# Designing a minibinder for a HesB/YadR/YfhF-family protein

A phenylalanine on a strand near the C terminus marks the centre of this site on a bacterial HesB/YadR/YfhF-family protein. A 90-residue minibinder pairs its own short strand with that one and lays its first helix alongside. All structures and outcomes here are computed, and none comes from an experiment.

Target sequence: MLTVTENAQSVVQGLTQGSPEESAGLRIAADDGQFAVTVVAAPQPDDVVVVAGNANVYVAGEVAPALEGQTLDAAETPDGVGFTLAQQA

Starting binder: MSEEEKLEERRRRLREIFRLHARLYRKLRKILSEEEIKKLFKEISKEQGVYVERSIPGEEEAINFFMKAEKLDEYEEALEKALKKAEESQ

Here is the predicted structure of the unmutated complex.
């Protein structure tokens, strides 16, 4: 299962803080052979819900196997945010 | 090196890449349209296995990068090369 760091949890919460939907979260999916990351109001019916504290993180079912053993981390700058995926040690 | 130290090093590298990205974008917007810039960064991202998402609510540029940690060096090199080319155009 995908692991979400505390930093990534905080970033996701910040990105969704202005949303009226409590289910708003970060969604990871496939796009043109690569991962796509978007902010969504709610999960899709087939999404896997990842445990991420108070943050909502969703993974498209087609992507979930590729994220096994990976860690989602984040960093912020004044110009935006970035996410990384790294294999768990 | 501890897992915490590995994460902090990756975060430092990611922040450095953000700085290069911002510098490149500022130079490119002087000579290219927004559409051309988006196409360029999309091509750089595809070649390096990096995805940049820009369609988050509230901020067009709020998510600049989504990348695999193993690709940080490659992406940084690609940005430096593109920045050098952009500087030659000024």
């Amino acid at each position: 299962m995908l692991t979400v760091t505390e930093n990534a949890q905080s970033v996701v919460q910040g990105l969704t803080q202005g949303s009226p939907e409590e289910s708003a979260g970060l969604r990871i999916a496939a796009d043109d052979g690569q991962f796509a990351v978007t902010v969504v109001a709610a999960p899709q019916p087939d999404d896997v819900v990842v445990v991420a504290g108070n943050a909502n993180v969703y993974v498209a079912g087609e992507v979930a196997p590729a994220l096994e053993g990976q860690t989602l981390d984040a960093a912020e700058t004044p110009d935006g945010v970035g996410f990384t995926l790294a294999q768990q040690a | 090196m501890s897992e915490e130290e590995k994460l902090e090093e990756r975060r430092r590298r990611l922040r450095e890449i953000f700085r290069l990205h911002a510098r490149l974008y500022r130079k490119l917007r002087k000579i290219l349209s927004e559409e051309e810039i988006k196409k360029l960064f999309k091509e750089i991202s595809k070649e390096q296995g990096v995805y940049v998402e820009r369609s988050i609510p509230g901020e067009e540029e709020a998510i600049n990068f989504f990348m695999k940690a193993e690709k940080l060096d490659e992406y940084e090199e690609a940005l430096e090369k593109a920045l050098k080319k952009a500087e030659e155009s000024q």

The phenylalanine is target F83. Target residues are labelled as such, and all others belong to the binder. Each mutant is made from, and compared with, the best design so far.

## Along helix 1

What does R15K, in helix 1, do to the starting design?

Prediction: Computed binding is about the same. R15 rests against target T77, and lysine keeps that contact while also reaching target A75. Either long, positive side chain seems to serve, and R15 stays.

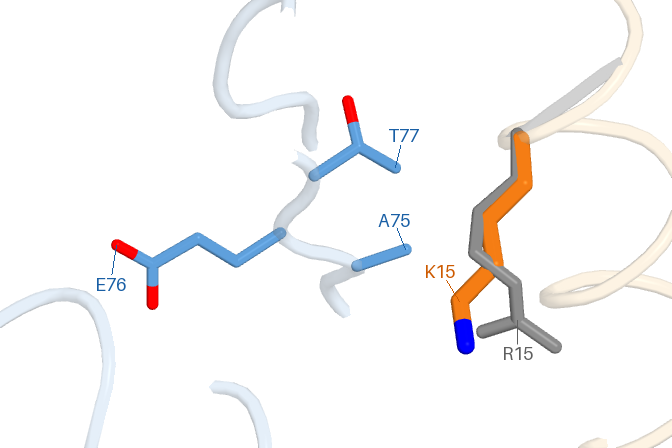
R15K beside target A75, E76 and T77, with the old side chain gray, the new one orange and target residues blue. Here and below, any dashes link polar atoms that lie close in one sampled model; the text counts only contacts that most of the models share.

How does F18I, a turn further along the helix, fare?

Prediction: It is expected to enhance affinity and is carried forward. Phenylalanine lies against target T77, V81 and G82, whereas isoleucine meets target T77, D79, G80 and V81. L14 also gains contact with target F83. The smaller, branched side chain may fit the target's loop more closely and let the helix settle.

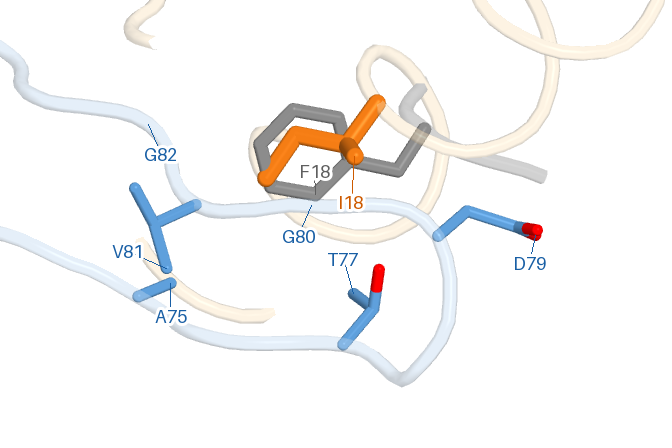
F18I among target T77, D79, G80, V81 and G82.

What follows from K6R, near the start of helix 1?

Prediction: Modelled binding is essentially unchanged. Neither side chain makes a lasting contact with the target, and L7 slips off target D73 at no evident cost. The substitution is not kept.

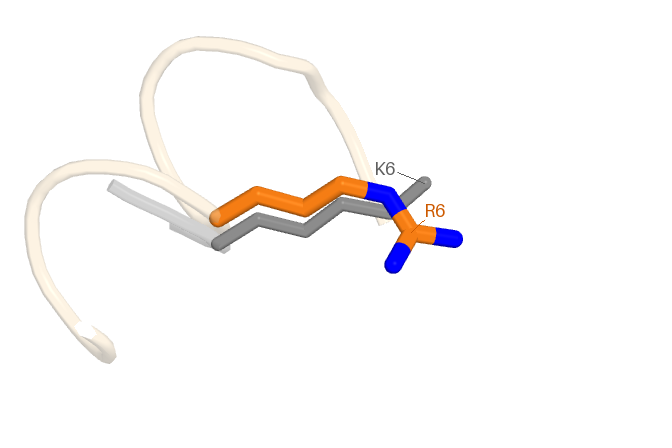
K6R, with no target residue near enough to draw.

## Around the rim

What if K6R comes as part of K6R/R10I/S55F/L72I, spanning helix 1, the long loop and helix 3?

Prediction: The set is predicted to boost binding, and all four substitutions are kept. R6 now hydrogen-bonds to the backbone of target Q87. Where R10 only grazes target A86, I10 sits against target T84, whose methyl group suits a nonpolar neighbour. F55 adds a faint contact with target G80, and I72 gives up the leucine's contact with target T84. Y51 also gains a hydrogen bond to the backbone of target V37. No single substitution can take the credit.

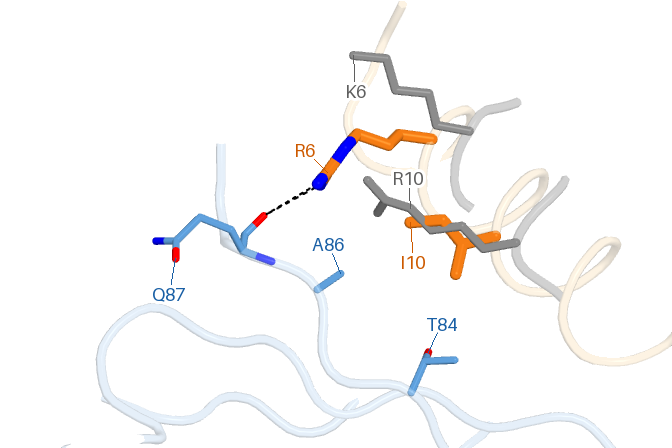
K6R and R10I near target T84, A86 and Q87.

How does L14Q/A22V/K46R/F65N, across helices 1 and 2 and the strand, compare?

Prediction: Predicted binding is far weaker, and the mutant is dropped. It has no reliable placement, so only the old contacts offer clues. L14 nestles among target A74, A75, G82, F83 and T84, and A22 touches target D79. K46 forms a salt bridge with target D32, and F65 pairs with the target's strand. Burying a polar glutamine at position 14 is a plausible cost, though any of the four could contribute.

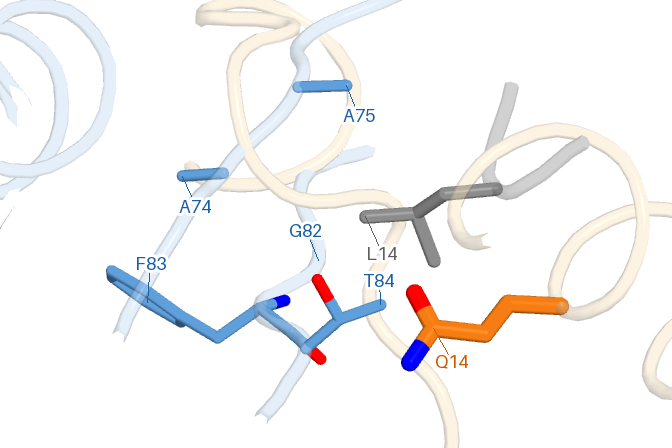
L14Q overlaid on the earlier design's pose, with target A74, A75, G82, F83 and T84.

What is the effect of S45G in helix 2?

Prediction: It is expected to enhance affinity, and this mutant becomes the best design so far. The backbone of S45 hydrogen-bonds to target Q34, while glycine has no persistent contact. Elsewhere R11, I18 and I63 gain packing against target D73, E76 and L15, respectively. L14 leaves target G82 and F83, and Y51 loses its hydrogen bond. Glycine's flexibility may let the binder reseat, but the local contacts do not explain the gain.

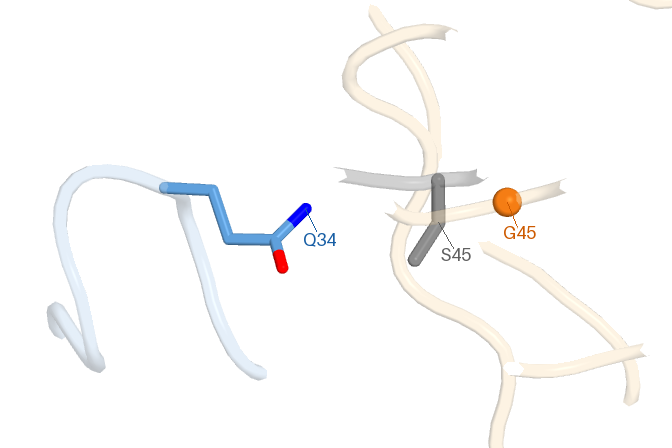
S45G beside target Q34.

## The paired strand

What happens with F65I, in the binder's strand?

Prediction: It is predicted to diminish binding, so F65 stays. Isoleucine keeps the backbone pairing with target F83 and adds pairing with target V81, but loses the ring's contact with target G82. Neighbouring N64 also loses packing on target G80 and a hydrogen bond to target V81. A flat ring probably covers the space above a glycine better than a branched side chain does.

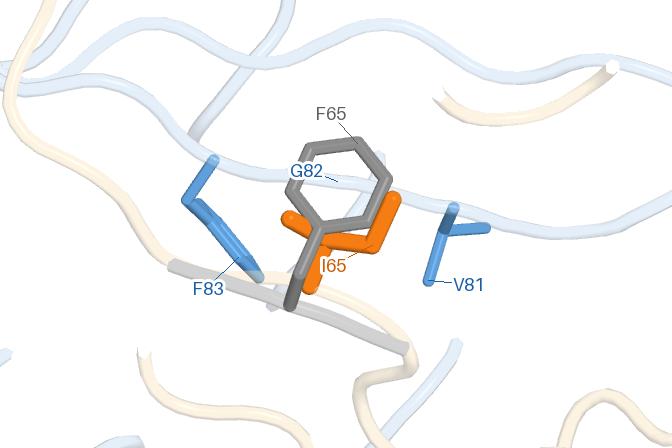
F65I opposite target V81, G82 and F83.

And M67L, two residues along?

Prediction: Predicted binding is much weaker, and methionine is retained. The backbone of M67 hydrogen-bonds with target F83, T84 and L85. With leucine, the binder shifts and this position merely brushes target V81. Because the lost bonds belong to the backbone, they do not show why the side chain matters, though leucine's shape may disturb the strand's seating.

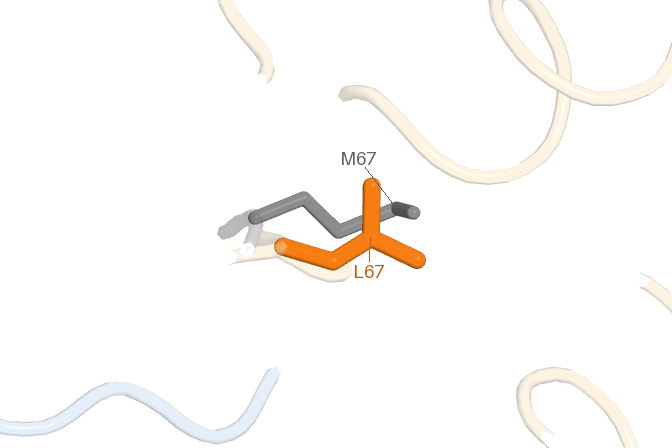
M67L, with the old binder overlaid on the new pose and no target residue near enough to draw.

What does A69K do, where the strand gives way to helix 3?

Prediction: It is expected to reduce affinity and is set aside. Lysine preserves alanine's pairing with target L85 and its packing on target A86, but the backbone hydrogen bond to target T84 goes, as does the bond from R6 to target Q87. This junction may have little room for a long side chain.

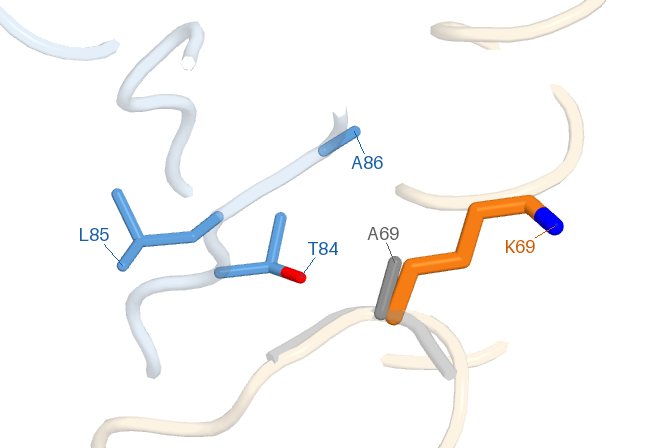
A69K beside target T84, L85 and A86.

## The charged flanks

How does E3V/R6Q/R15K/E61R, in helix 1 and the loop, fare?

Prediction: Computed binding weakens, and none of the four is kept. V3 loses the glutamate's light contacts near the target's C terminus, and Q6 lacks the arginine's hydrogen bond to target Q87. K15 again meets target A75 and T77, while R61 trades a glancing contact with target L15 for a bond to the backbone of target G14. Since R15K alone is neutral in the starting design, the cost probably lies among the other three.

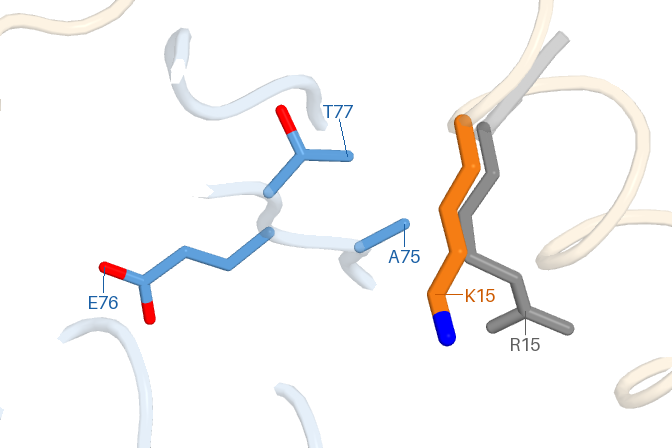
R15K near target A75, E76 and T77.

What comes of R11K, in the middle of helix 1?

Prediction: It is predicted to diminish binding, so R11 remains. Arginine both lies against target D73 and forms a salt bridge with it. Lysine touches target D73 and A74 but makes no bridge. The charge is the same, which suggests that the reach and shape of arginine's guanidinium group matter.

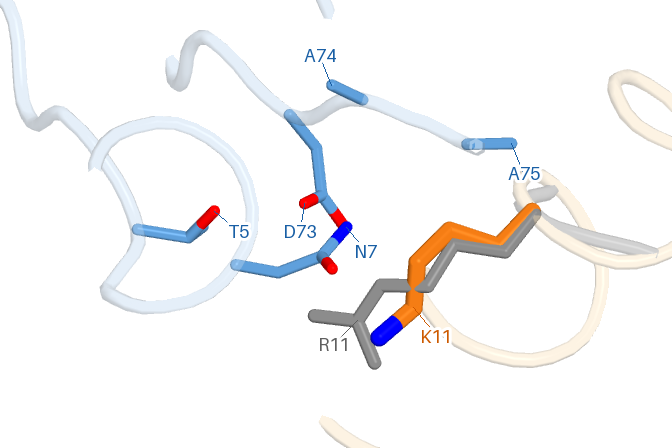
R11K with target N7, D73, A74 and A75.

What about L7R, one turn earlier?

Prediction: It is expected to reduce affinity sharply and is discarded. Leucine skims target T5, T71, D73 and A86. Arginine skims the first three and forms no salt bridge with the aspartate. Farther away, I63 loses its packing on target L15, V37 and F83. That loss may be the cost, but the contacts at position 7 do not explain it.

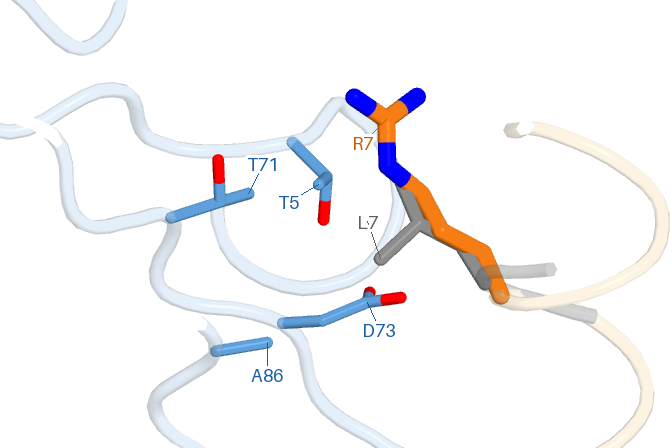
L7R near target T5, T71, D73 and A86.

How does K46H, in helix 2, compare?

Prediction: Predicted binding is far weaker, and K46 stays. Its salt bridge with target D32 gives way to a backbone hydrogen bond with target Q34. The binder moves, separating Y51 from target V37 and breaking the bond from A69 to target T84. Histidine, shorter and mostly uncharged, seems unable to anchor this flank.

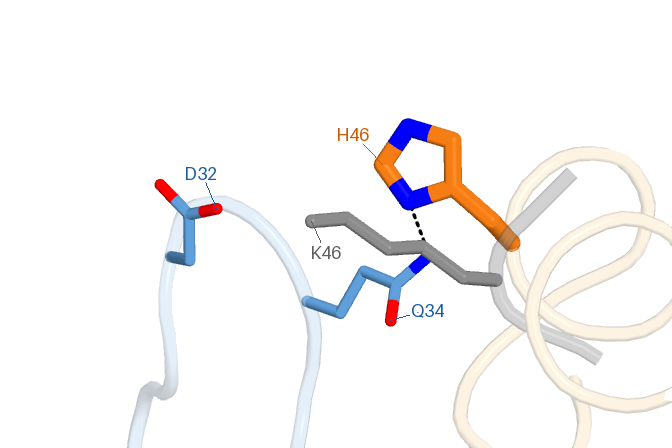
K46H beside target D32 and Q34.

## The strand and its neighbours

What does N64L/M67V/K68R/A69P do, running from the loop through the strand into helix 3?

Prediction: The set is predicted to diminish binding and is not adopted. L64 packs against target V37, V81 and F83 but lacks the asparagine's hydrogen bonds to target V81. It may also displace I63, which leaves target L15 and V37. R68 keeps the lysine's contact with target F35, while V67 and P69 both lose backbone pairing with target L85. Both ends of the pairing appear to fray.

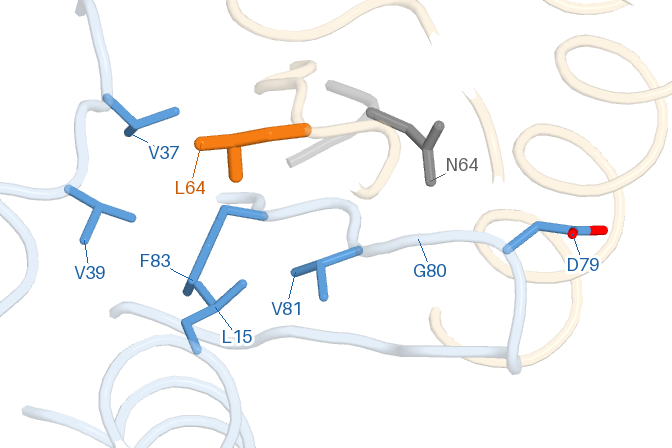
N64L among target L15, V37, V81 and F83.

What follows from R19N/A22P/A62V/M67Y, in helix 1, the loop and the strand?

Prediction: Modelled binding is much weaker, and the mutant is dropped. No dependable bound arrangement emerges. In the best design so far, R19 and A62 make only light contacts, A22 meets target D79, and M67 pairs with the target's strand. Proline could distort the helix and tyrosine could crowd the strand, but their effects cannot be separated here.

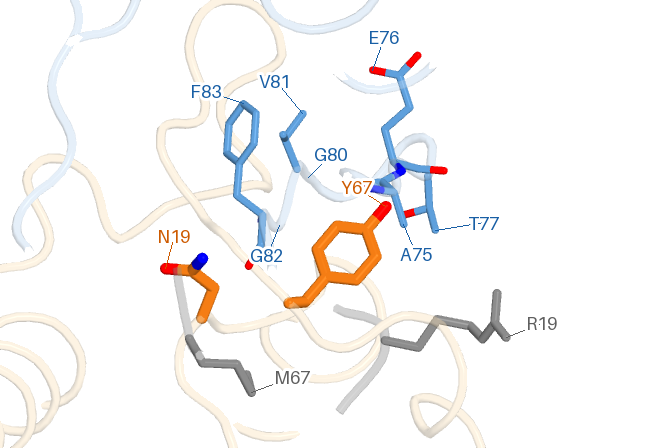
M67Y and R19N overlaid on the earlier design's pose, with target T77, V81, G82 and F83.

What does A69P do by itself?

Prediction: It is expected to reduce affinity greatly, so alanine stays. Proline touches target L85 and A86, but the backbone hydrogen bonds to target T84 and L85 disappear. Its missing amide hydrogen and rigid ring are likely causes. The earlier combination containing A69P suffers less, so the cost seems to depend on the neighbours.

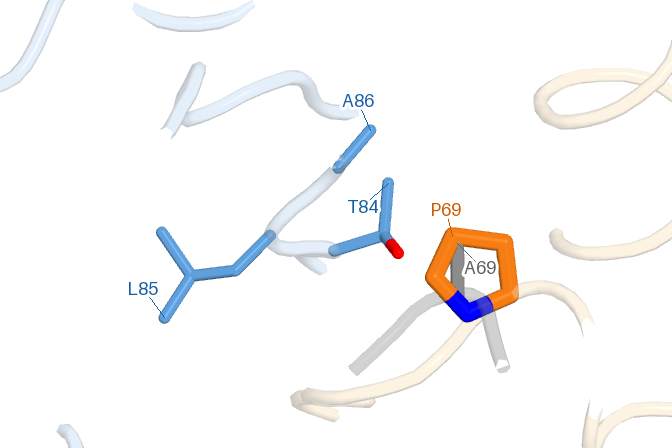
A69P beside target T84, L85 and A86.

How does K46R/P57F/F66L/M67V, in helix 2, the loop and the strand, fare?

Prediction: Predicted binding is weaker, and the set is not kept. R46 preserves the salt bridge with target D32, and V67 preserves methionine's backbone bonds. However, F57 loses the proline's contact with target D79. L66 still meets target V37, F83 and L85, but misses target F35 and L72, which phenylalanine reaches. These packing losses are plausible causes, though neither is tested alone.

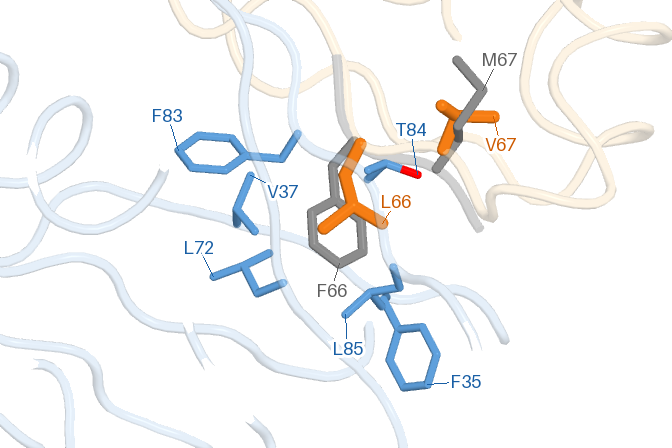
F66L and M67V with target F35, V37, L72, F83, T84 and L85.

## The inner face of helix 1

What is the effect of R6M/R11L/I18F/A22S, all in helix 1?

Prediction: The set is predicted to diminish binding severely and is discarded. The mutant's position on the target is uncertain. Methionine and leucine cannot reproduce the arginines' polar bonds with target Q87 and D73, and I18F reverses an earlier gain. A22S also adds a hydroxyl where alanine meets target D79. Several costs may accumulate.

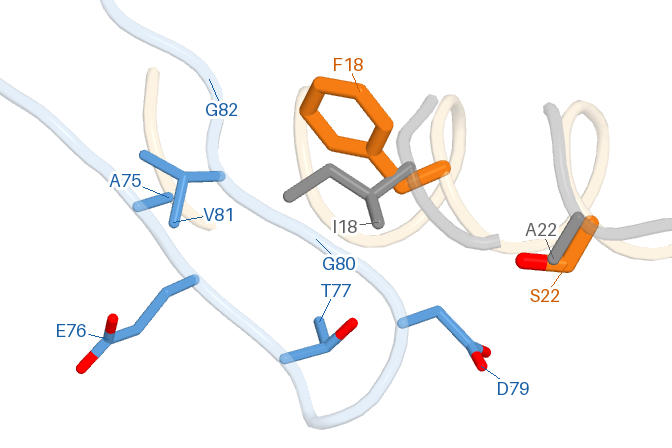
I18F and A22S overlaid on the earlier design's pose, with target E76, T77, D79, G80 and V81.

What happens with L7H/R11N/V50T/N64K, in helix 1 and the loop?

Prediction: Computed binding is far weaker, and none of these is carried forward. H7 settles against target T71, and T50 brushes target Q34 just as valine does. N11 replaces the salt bridge to target D73 with a hydrogen bond, and K64 loses the asparagine's hold on target G80 and V81. Loosening the helix and the entry to the strand together may account for the large drop.

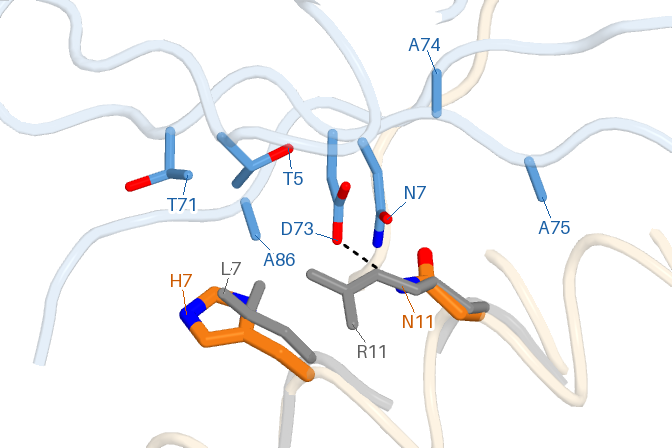
R11N and L7H near target T5, N7, T71 and D73.

## The whole interface

The best design overall carries K6R/R10I/F18I/S45G/S55F/L72I. Its predicted binding is far stronger than that of the start, and its interface is modelled with confidence.

Final binder: MSEEERLEEIRRRLREIIRLHARLYRKLRKILSEEEIKKLFKEIGKEQGVYVERFIPGEEEAINFFMKAEKIDEYEEALEKALKKAEESQ

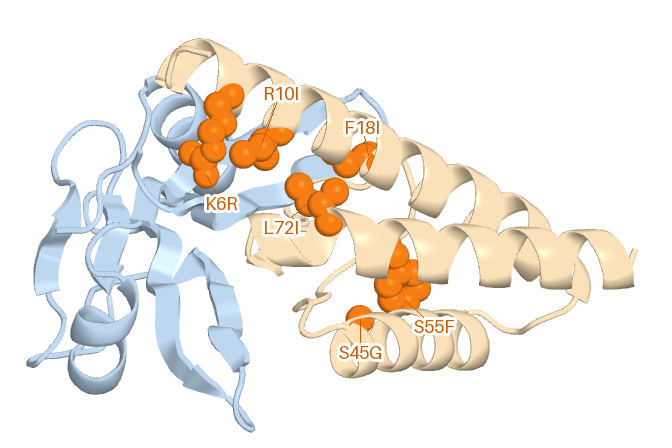
The final complex, with the target pale blue, the binder pale orange and side chains that differ from the start as orange spheres.

The predictions favor continuous backbone pairing between binder positions 64 to 69 and target V81 to L85. Along this stretch they prefer hydrogen-bonding N64, aromatic F65 over target G82, methionine at 67 and a small alanine at 69. Hydrophobic I63 and F66 cover the patch around target V37 and F83.

On helix 1, they favor a compact, branched I18 against the target's loop and leucine at 7, with nonpolar I10 and L14 beside target T84 and R6 reaching target Q87. Position 15 accepts arginine or lysine. Long, positive side chains hold the flanks, R11 at target D73 and K46 at target D32, with glycine preferred to serine at 45.

The predictions argue against proline or lysine at 69, leucine at 67, isoleucine at 65, arginine at 7, and substitutions that give up either salt bridge. Even swaps that conserve charge or hydrophobicity can weaken predicted binding here.